The target is a bacterial DUF2489 domain-containing protein.

Target sequence: MKMRHKEYIEKQRKRAANVAIGMLDGSIHYLEGAIELSSLRFEVGLPEDDKDFLAFTGVASEVDHLPIGAPRQYWSQEALYRHEPEIQQSIRWAKKISLSECKSIVARFNA

Starting nanobody, numbered sequentially along the chain: QVQLVESGGALVQPGGSLRLSCAASGFTGGISSSRWYRQAPGKEREWVAGIYIYDGDISYEDSVEGRFTISRDDARNTVYLQMNSLKPEDTAVYYCAAKQRSPGGKSEMYWGQGTQVTVSS

In silico complex, binder last:
């Protein structure tokens, strides 16, 4: 077992809960949040096959060709406009497959 | 080596139908995620329809929903786009795209060469 500093793990768990809350209430773009939860999978002191975080790994993999978050600054306005329908459908799909896992993360780490 | 080859594009009258095919080869474990895009002259490529690998769910761009149907034949490693009630604004080069996840967890997106669909009287 590799021990990370306890305060670091608790910080990452709090970050995961805050991201998940923002995804649920709309203050965080759902796909940006999913990508961040996917990256946090290894930082929260859980087995790497944790089902809640694996759902967001699945979302991140399906949307990694889309201009989401910081990469949007490298895309023309026309390209962003033309990709927006796929982004919106991907949000609907991502919520369909991961909303319960999003709520589970909040319950596990916001208490 | 991964290849995607589209076929079925043609000149067709408004109201007509076409079926596009996208034959895949070189995908170990079959086609993972499948998408159709189109590009009209002077415009950026836009998404039309997709099948998500995670749950097999299907979605469409609003202007084609109810007219276009994406489907997959796993035995033939082929993705289809059935296009009905075609309109002049559907005129474009249609591209098939698919994702394959590499062993390092990184997804790679592969594109076909495109097939021309022209809807005019």
């Amino acid at each position: 077992m590799k021990m990370r500093h306890k305060e670091y793990i608790e910080k990452q768990r709090k970050r995961a809960a805050n991201v998940a809350i923002g995804m649920l209430d709309g203050s965080i773009h759902y796909l940006e949040g999913a990508i961040e939860l996917s990256s946090l999978r290894f930082e929260v002191g859980l087995p790497e096959d944790d089902k809640d975080f694996l759902a967001f790994t699945g979302v991140a993999s399906e949307v990694d060709h889309l201009p989401i978050g910081a990469p949007r600054q490298y895309w023309s306005q026309e390209a962003l406009y033309r990709h927006e329908p796929e982004i919106q459908q991907s949000i609907r799909w991502a919520k369909k497959i991961s909303l319960s896992e999003c709520k589970s993360i909040v319950a596990r780490f916001n208490a | 080596q991964v290849q995607l080859v589209e076929s079925g594009g043609a000149l067709v009258q408004p109201g007509g139908s076409l079926r596009l095919s996208c034959a895949a080869s070189g995908f170990t474990g079959g086609i993972s995620s499948s998408r159709w895009y189109r590009q009209a002259p002077g415009k950026e490529r836009e998404w039309v329809a997709g099948i998500y690998i995670y749950d097999g769910d299907i979605s469409y761009e609003d202007s084609v929903e109810g007219r276009f149907t994406i489907s997959r034949d796993d035995a033939r490693n082929t993705v289809y786009l059935q296009m009905n009630s075609l309109k002049p604004e559907d005129t474009a080069v249609y591209y098939c795209a698919a994702k394959q996840r590499s062993p390092g967890g990184k997804s790679e997106m592969y594109w076909g060469q495109g097939t021309q669909v022209t809807v005019s009287s």

All structures and effects on binding described here are computed predictions, not laboratory measurements.

## Candidate 1: Tyr52Thr and Ser107Leu

In the starting nanobody, the first baseline, CDR2 Tyr52 rests against target Glu62 and Trp93, and CDR3 Ser107 hydrogen-bonds to target Ser61 and Asp64. With Tyr52Thr and Ser107Leu, the predicted interaction loses much of its strength. The binder cannot be placed reliably, which may reflect the missing ring, the missing hydroxyl or both.

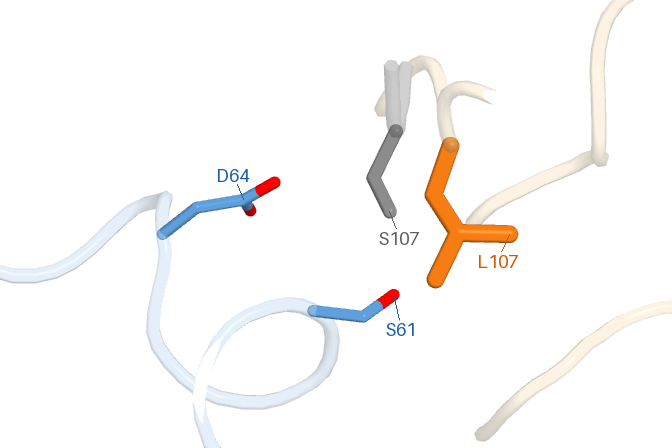
Ser107Leu laid onto the earlier pose near target Ser61 and Asp64, with the old side chain gray, the new one orange and target residues blue. The close-ups each come from a single predicted structure, whose polar contacts are dashed; the discussion ignores those that don't recur across predictions.

## Candidate 2: Asp55Ile and Lys99Ser

CDR2 Asp55 hydrogen-bonds to target Trp93 and touches Ile97. CDR3 Lys99 forms a salt bridge with target Asp64 and hydrogen-bonds to His65 and the backbone of Ser61 and Glu62. Following Asp55Ile and Lys99Ser, the modelled complex is far less stable. No dependable pose emerges, plausibly in part because serine lacks lysine's reach and charge.

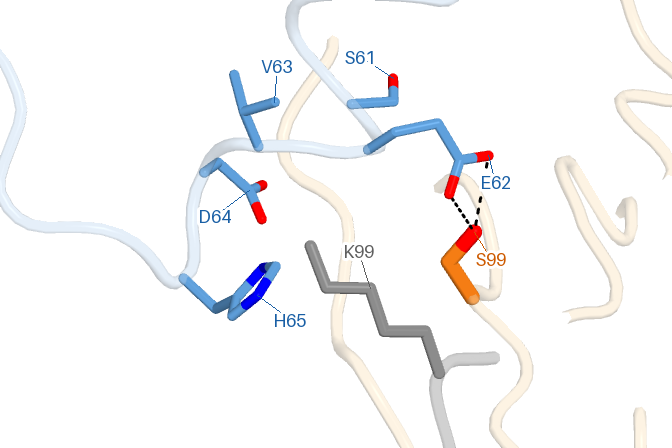
Lys99Ser with target residues Ser61 through His65.

## Candidate 3: Tyr54Ile and Ser107Thr

CDR2 Tyr54 lies against target Trp93 and Ile97, while binder Ser107 bonds to target Ser61 and Asp64. If tested together, Tyr54Ile and Ser107Thr are expected to come out ahead of the baseline, and both are carried forward. Ile54 contacts target Gly58 and Trp93, and Thr107 keeps the bond to Asp64. Isoleucine may fit this helical surface better, but neither substitution is tested alone here.

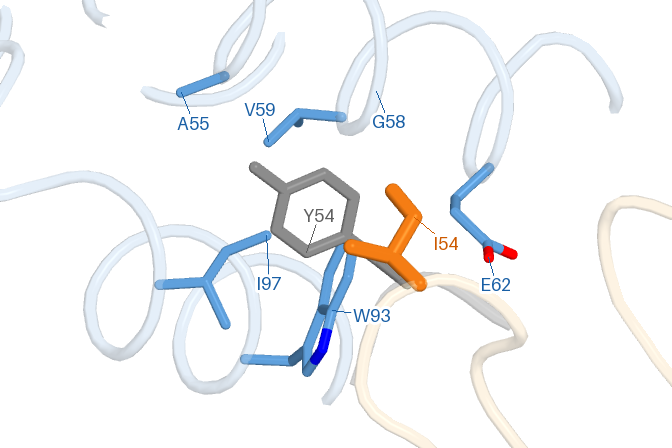
Tyr54Ile among target Gly58, Glu62, Trp93 and Ile97.

## Candidate 4: Arg35Asn and Tyr52Ser

Here Arg35Asn and Tyr52Ser are examined. CDR1 Arg35 forms salt bridges with target Glu62 and Glu86, bonds to the Glu62 backbone and touches His65. Binder Tyr52 meets target Glu62 and Trp93 and now also bonds to Ser90. Predicted binding is greatly diminished. The binder's position becomes uncertain, probably because the shorter residues replace neither the charge nor the aromatic surface.

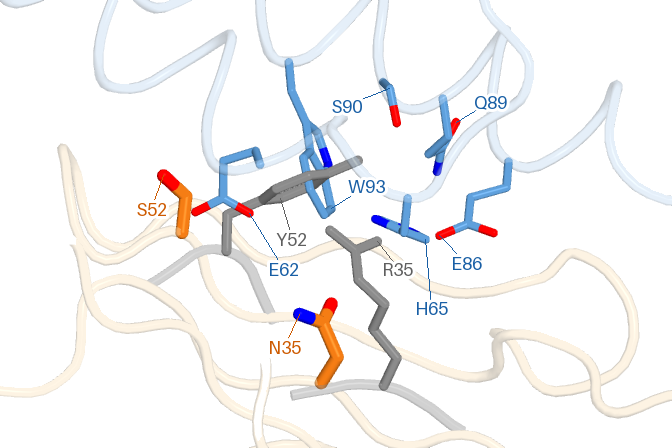
Tyr52Ser and Arg35Asn with target Glu62, His65, Glu86, Ser90 and Trp93.

## Candidate 5: Arg35Ala and Ser59Gly

Binder Arg35 bridges target Glu62 and Glu86, and CDR2 Ser59 sits against target Gln89. The computed result for Arg35Ala with Ser59Gly is much weaker binding. No clear arrangement is found. Alanine would leave the glutamates without their shared positive partner, and glycine may also loosen CDR2.

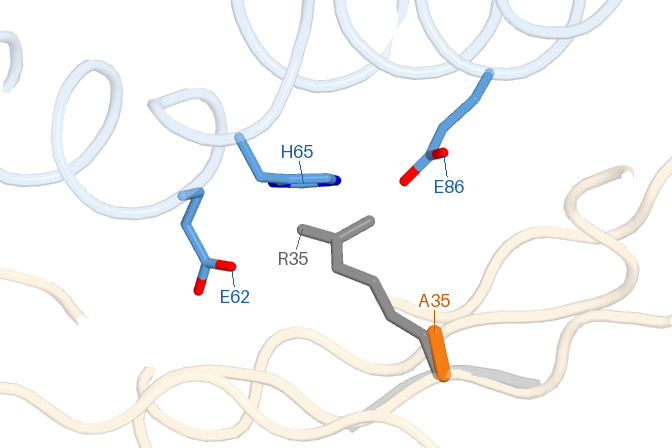
Arg35Ala laid onto the earlier pose beside target Glu62, His65 and Glu86.

## Candidate 6: Arg35Tyr and Met109Gln

Binder Arg35, besides its salt bridges, touches target His65, as does CDR3 Met109. Under Arg35Tyr and Met109Gln, the interface is predicted to become far weaker. The binder again has no reliable placement. Bulk seems a poor replacement for arginine's charge, although each substitution at position 35 comes with a second change.

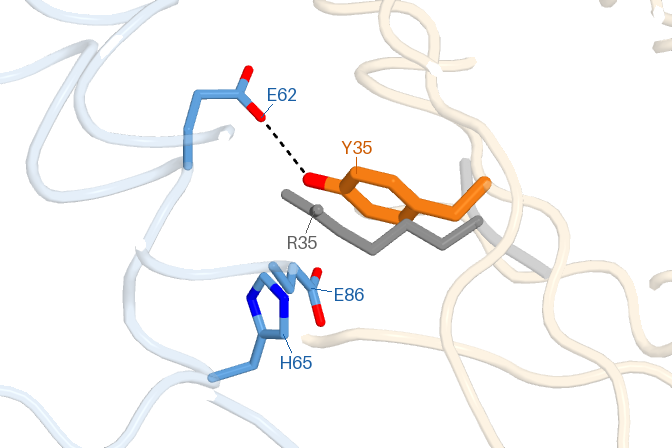
Arg35Tyr with target Glu62, His65 and Glu86.

## Candidate 7: Tyr52Pro and Asp57Gly

Binder Tyr52 contacts target Glu62, Ser90 and Trp93, while CDR2 Asp57 leans on Trp93 and pairs with target Lys96. The modelled interaction of the Tyr52Pro and Asp57Gly variant loses a great deal of strength against the baseline. Its pose is unresolved. Besides removing contacting side chains, proline and glycine could distort the loop.

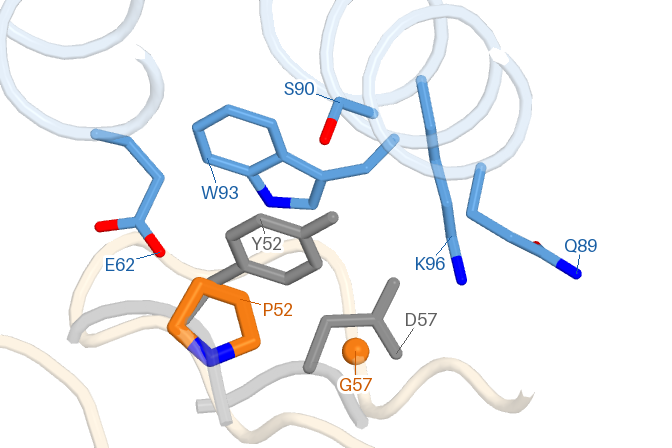
Tyr52Pro and Asp57Gly with target Glu62, Ser90, Trp93 and Lys96.

## Candidate 8: Arg101Phe

CDR3 Arg101 only grazes target Ser61. Following Arg101Phe, the predicted complex is more stable, and this becomes the baseline. Phe101 settles against Ser61. A rigid ring probably covers this part of the helix better than a flexible, charged side chain with no salt bridge to the target.

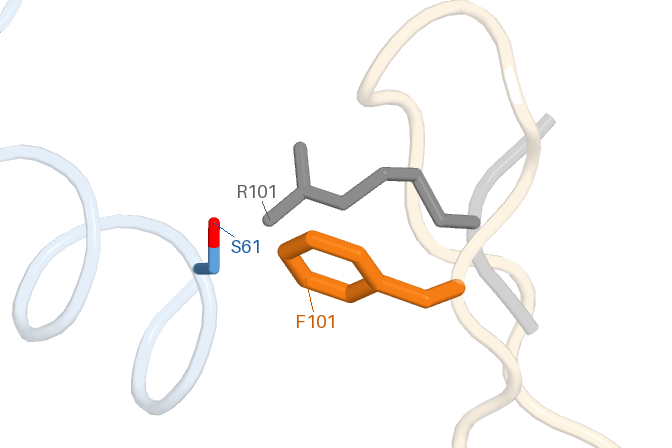
Arg101Phe beside target Ser61.

## Candidate 9: Lys99His and Phe101His

Binder Lys99 engages target Ser61, Glu62, Asp64 and His65, and binder Phe101 covers Ser61. If tested, Lys99His with Phe101His is expected to fall far behind the baseline. The binder adopts a different pose, with His99 touching target Phe42 and bonding to Glu43, and His101 just brushing target Ser39. Histidine, shorter and mostly neutral, probably cannot sustain lysine's network.

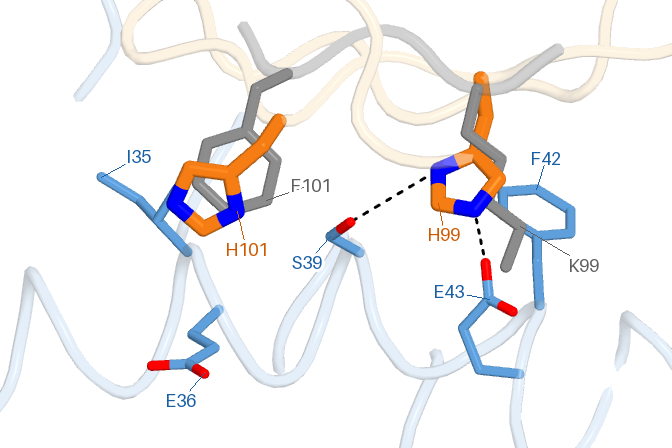
Lys99His and Phe101His near target Ser39, Phe42 and Glu43, with the old binder laid onto the new pose.

## Candidate 10: Ile53Glu and Lys99Leu

Here the substitutions are Ile53Glu and Lys99Leu. CDR2 Ile53 bonds through its backbone to target Glu62, and binder Lys99 pairs with target Asp64. Computed binding is diminished. In the resulting, different pose, Glu53 has no lasting target contact and Leu99 meets target Phe42. Leucine's side chain cannot form lysine's polar bonds, which may explain the move.

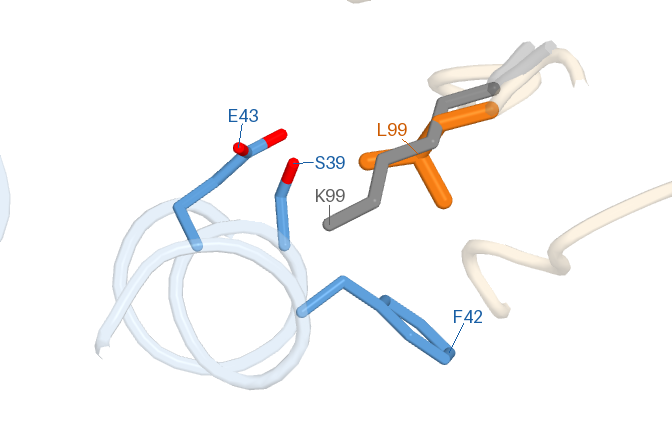
Lys99Leu near target Ser39, Phe42 and Glu43, with the old binder overlaid on the new pose.

## Candidate 11: Met109Leu

Binder Met109 rests on target His65. The computation for Met109Leu gives weaker binding. Leu109 still touches His65, and binder Arg35 even gains a hydrogen bond to that histidine, so the contacts do not explain the loss.

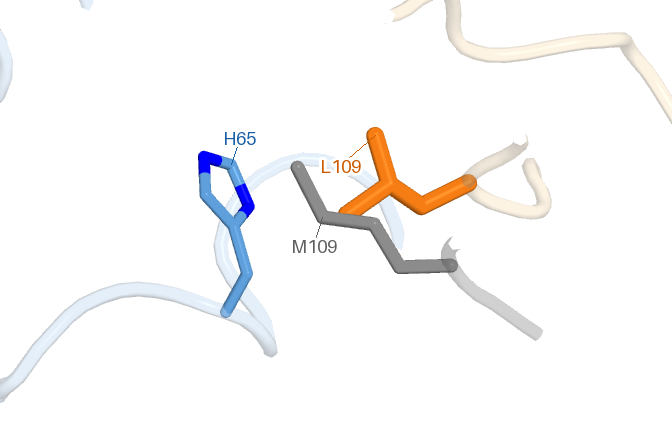
Met109Leu beside target His65.

## Candidate 12: Ser59Thr and Lys99Val

Binder Ser59 touches target Gln89, and binder Lys99 holds the target segment around Asp64. Under Ser59Thr and Lys99Val, the modelled interface becomes far weaker. The pose changes, putting Thr59 against target Met3 and Tyr8, and Val99 against target Phe42. No candidate lacking Lys99 reliably keeps the original pose, suggesting that its long, positive side chain is an anchor.

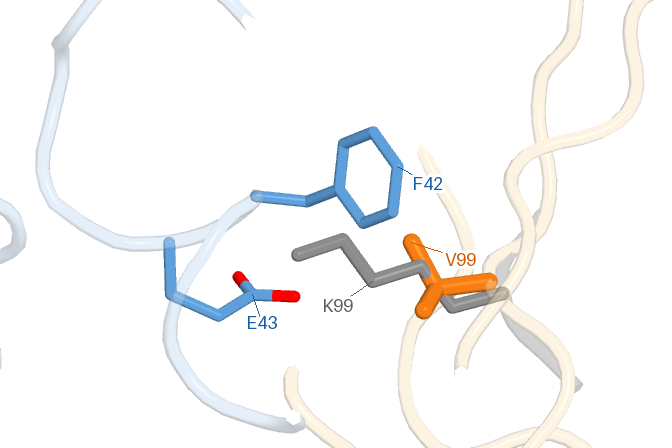
Lys99Val near target Phe42 and Glu43, with the old binder laid onto the new pose.

## Candidate 13: Ile53Leu and Thr107Ser

The backbone of binder Ile53 bonds to target Glu62, while binder Thr107 touches target Ser61 and bonds to Asp64. With Ile53Leu and Thr107Ser, the predicted interaction gains strength over the baseline, and both are kept.

Leu53 makes no persistent target contact, but Ser107 bonds to the Ser61 backbone and holds Asp64 through both side chain and backbone. Binder Ser32 gains a hydrogen bond to target Glu62, and Phe101 reaches target Thr57. The smaller serine may let CDR3 seat more closely, though Leu53 could contribute indirectly.

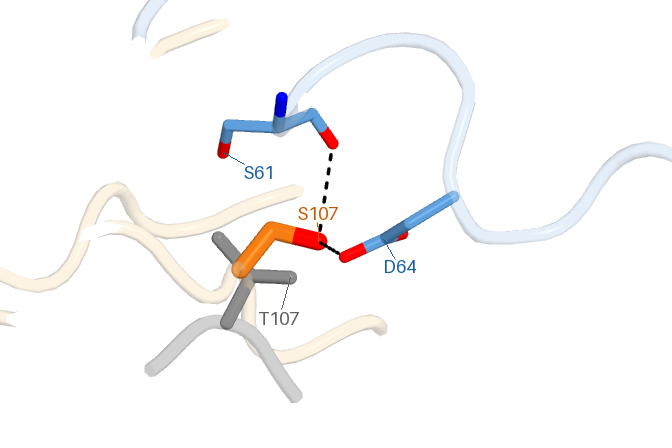
Thr107Ser with target Ser61 and Asp64.

## Candidate 14: Ser107Thr and Glu108Tyr

Binder Ser107 bonds to target Ser61 and Asp64, whereas its CDR3 neighbour Glu108 has no consistent target partner. Following Ser107Thr and Glu108Tyr, the computed complex is less stable. Thr107 retains Ser61 but loses Asp64, Tyr108 finds no partner either, and Phe101 loses contact with target Thr57 and Ser61. This suggests a less snug CDR3.

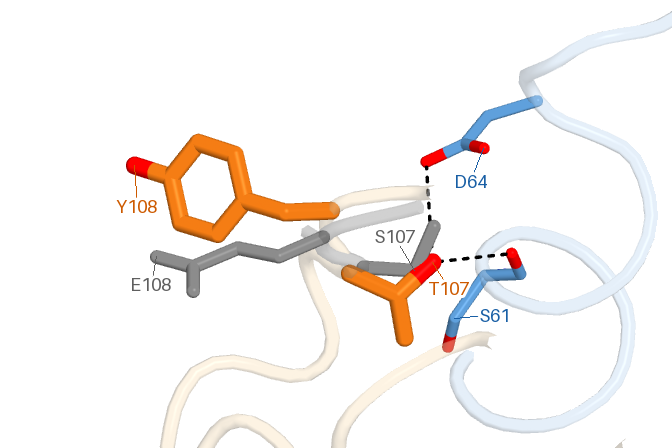
Ser107Thr and Glu108Tyr with target Ser61 and Asp64.

## Candidate 15: Tyr52Val

Binder Tyr52 lies against target Glu62 and Trp93. If Tyr52Val is tested, it is expected to come out far behind the baseline. The pose shifts: Val52 touches target Gln89 and Trp93, binder Arg35 loses its bond to the Glu62 backbone, and the framework loses packing against target Glu78 and Glu86. New contacts elsewhere do not compensate. The large ring appears to keep the binder aligned, consistent with the threonine, serine and proline candidates.

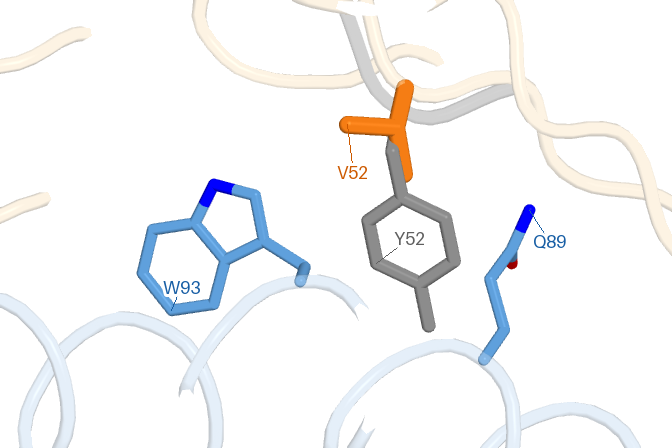
Tyr52Val near target Gln89 and Trp93, with the old binder overlaid on the new pose.

## Candidate 16: Ser33Leu and Ser59Asn

CDR1 Ser33 hydrogen-bonds to target Glu62, and binder Ser59 touches target Gln89. The computed effect of Ser33Leu with Ser59Asn is much weaker binding. Asn59 adds a hydrogen bond to Gln89, but Leu33 loses hold of the target, and CDR3 gives up some packing on target Thr57 and Ser61. Removing the hydroxyl beside Glu62 is a plausible cause, though it is not isolated.

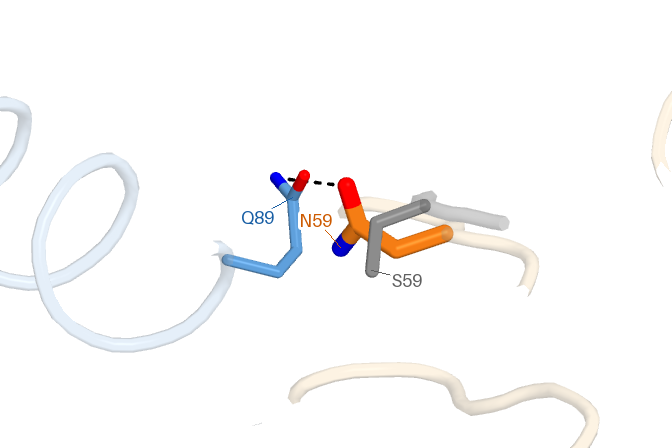
Ser59Asn beside target Gln89.

## Candidate 17: Ser107Thr

Binder Ser107 bonds to target Asp64 and the Ser61 backbone. Under Ser107Thr alone, the interface is predicted to become weaker. Thr107 bonds only to Ser61, and Phe101 loses target Thr57. Threonine's extra methyl group may hinder seating in this baseline, which supports a role for serine in the gain of candidate 13.

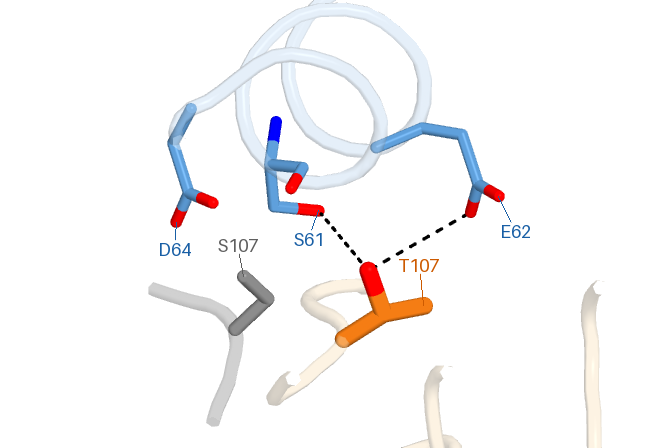
Ser107Thr with target Ser61, Glu62 and Asp64.

## What the predictions favor

The best design is candidate 13, which differs from the start by Ile53Leu, Tyr54Ile and Arg101Phe. It is predicted to bind far better than the start, with a confidently modelled interface.

Final sequence: QVQLVESGGALVQPGGSLRLSCAASGFTGGISSSRWYRQAPGKEREWVAGIYLIDGDISYEDSVEGRFTISRDDARNTVYLQMNSLKPEDTAVYYCAAKQFSPGGKSEMYWGQGTQVTVSS

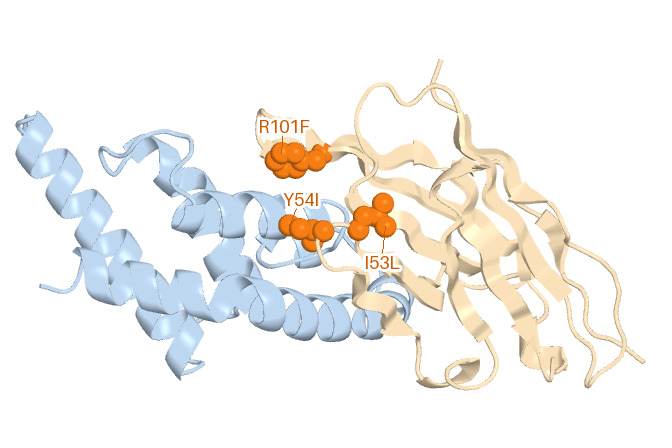
The final complex, with the target pale blue, the binder pale orange and the side chains that differ from the start as orange spheres.

The predictions favor long, positive side chains facing the target's acidic residues: Arg35 for Glu62 and Glu86, and Lys99 for Asp64 and the nearby backbone. Small hydroxyl-bearing residues complete this network, with binder Ser32 and Ser33 at Glu62, and Ser107 at Ser61 and Asp64.

For packing, they favor aromatic Tyr52 against target Glu62 and Trp93, Phe101 against target Thr57 and Ser61, and methionine over leucine at 109 against target His65. Binder Asp55 and Asp57 pair with target Lys96. Framework Tyr37, Glu44, Glu46 and Trp47, never varied here, line the target stretch from Glu78 to Gln89.

The predictions argue against shrinking Tyr52 or putting threonine at 107 in the final design. They also discourage removing the charge at binder positions 35 and 99 or placing leucine at 33, although that evidence comes only from paired substitutions.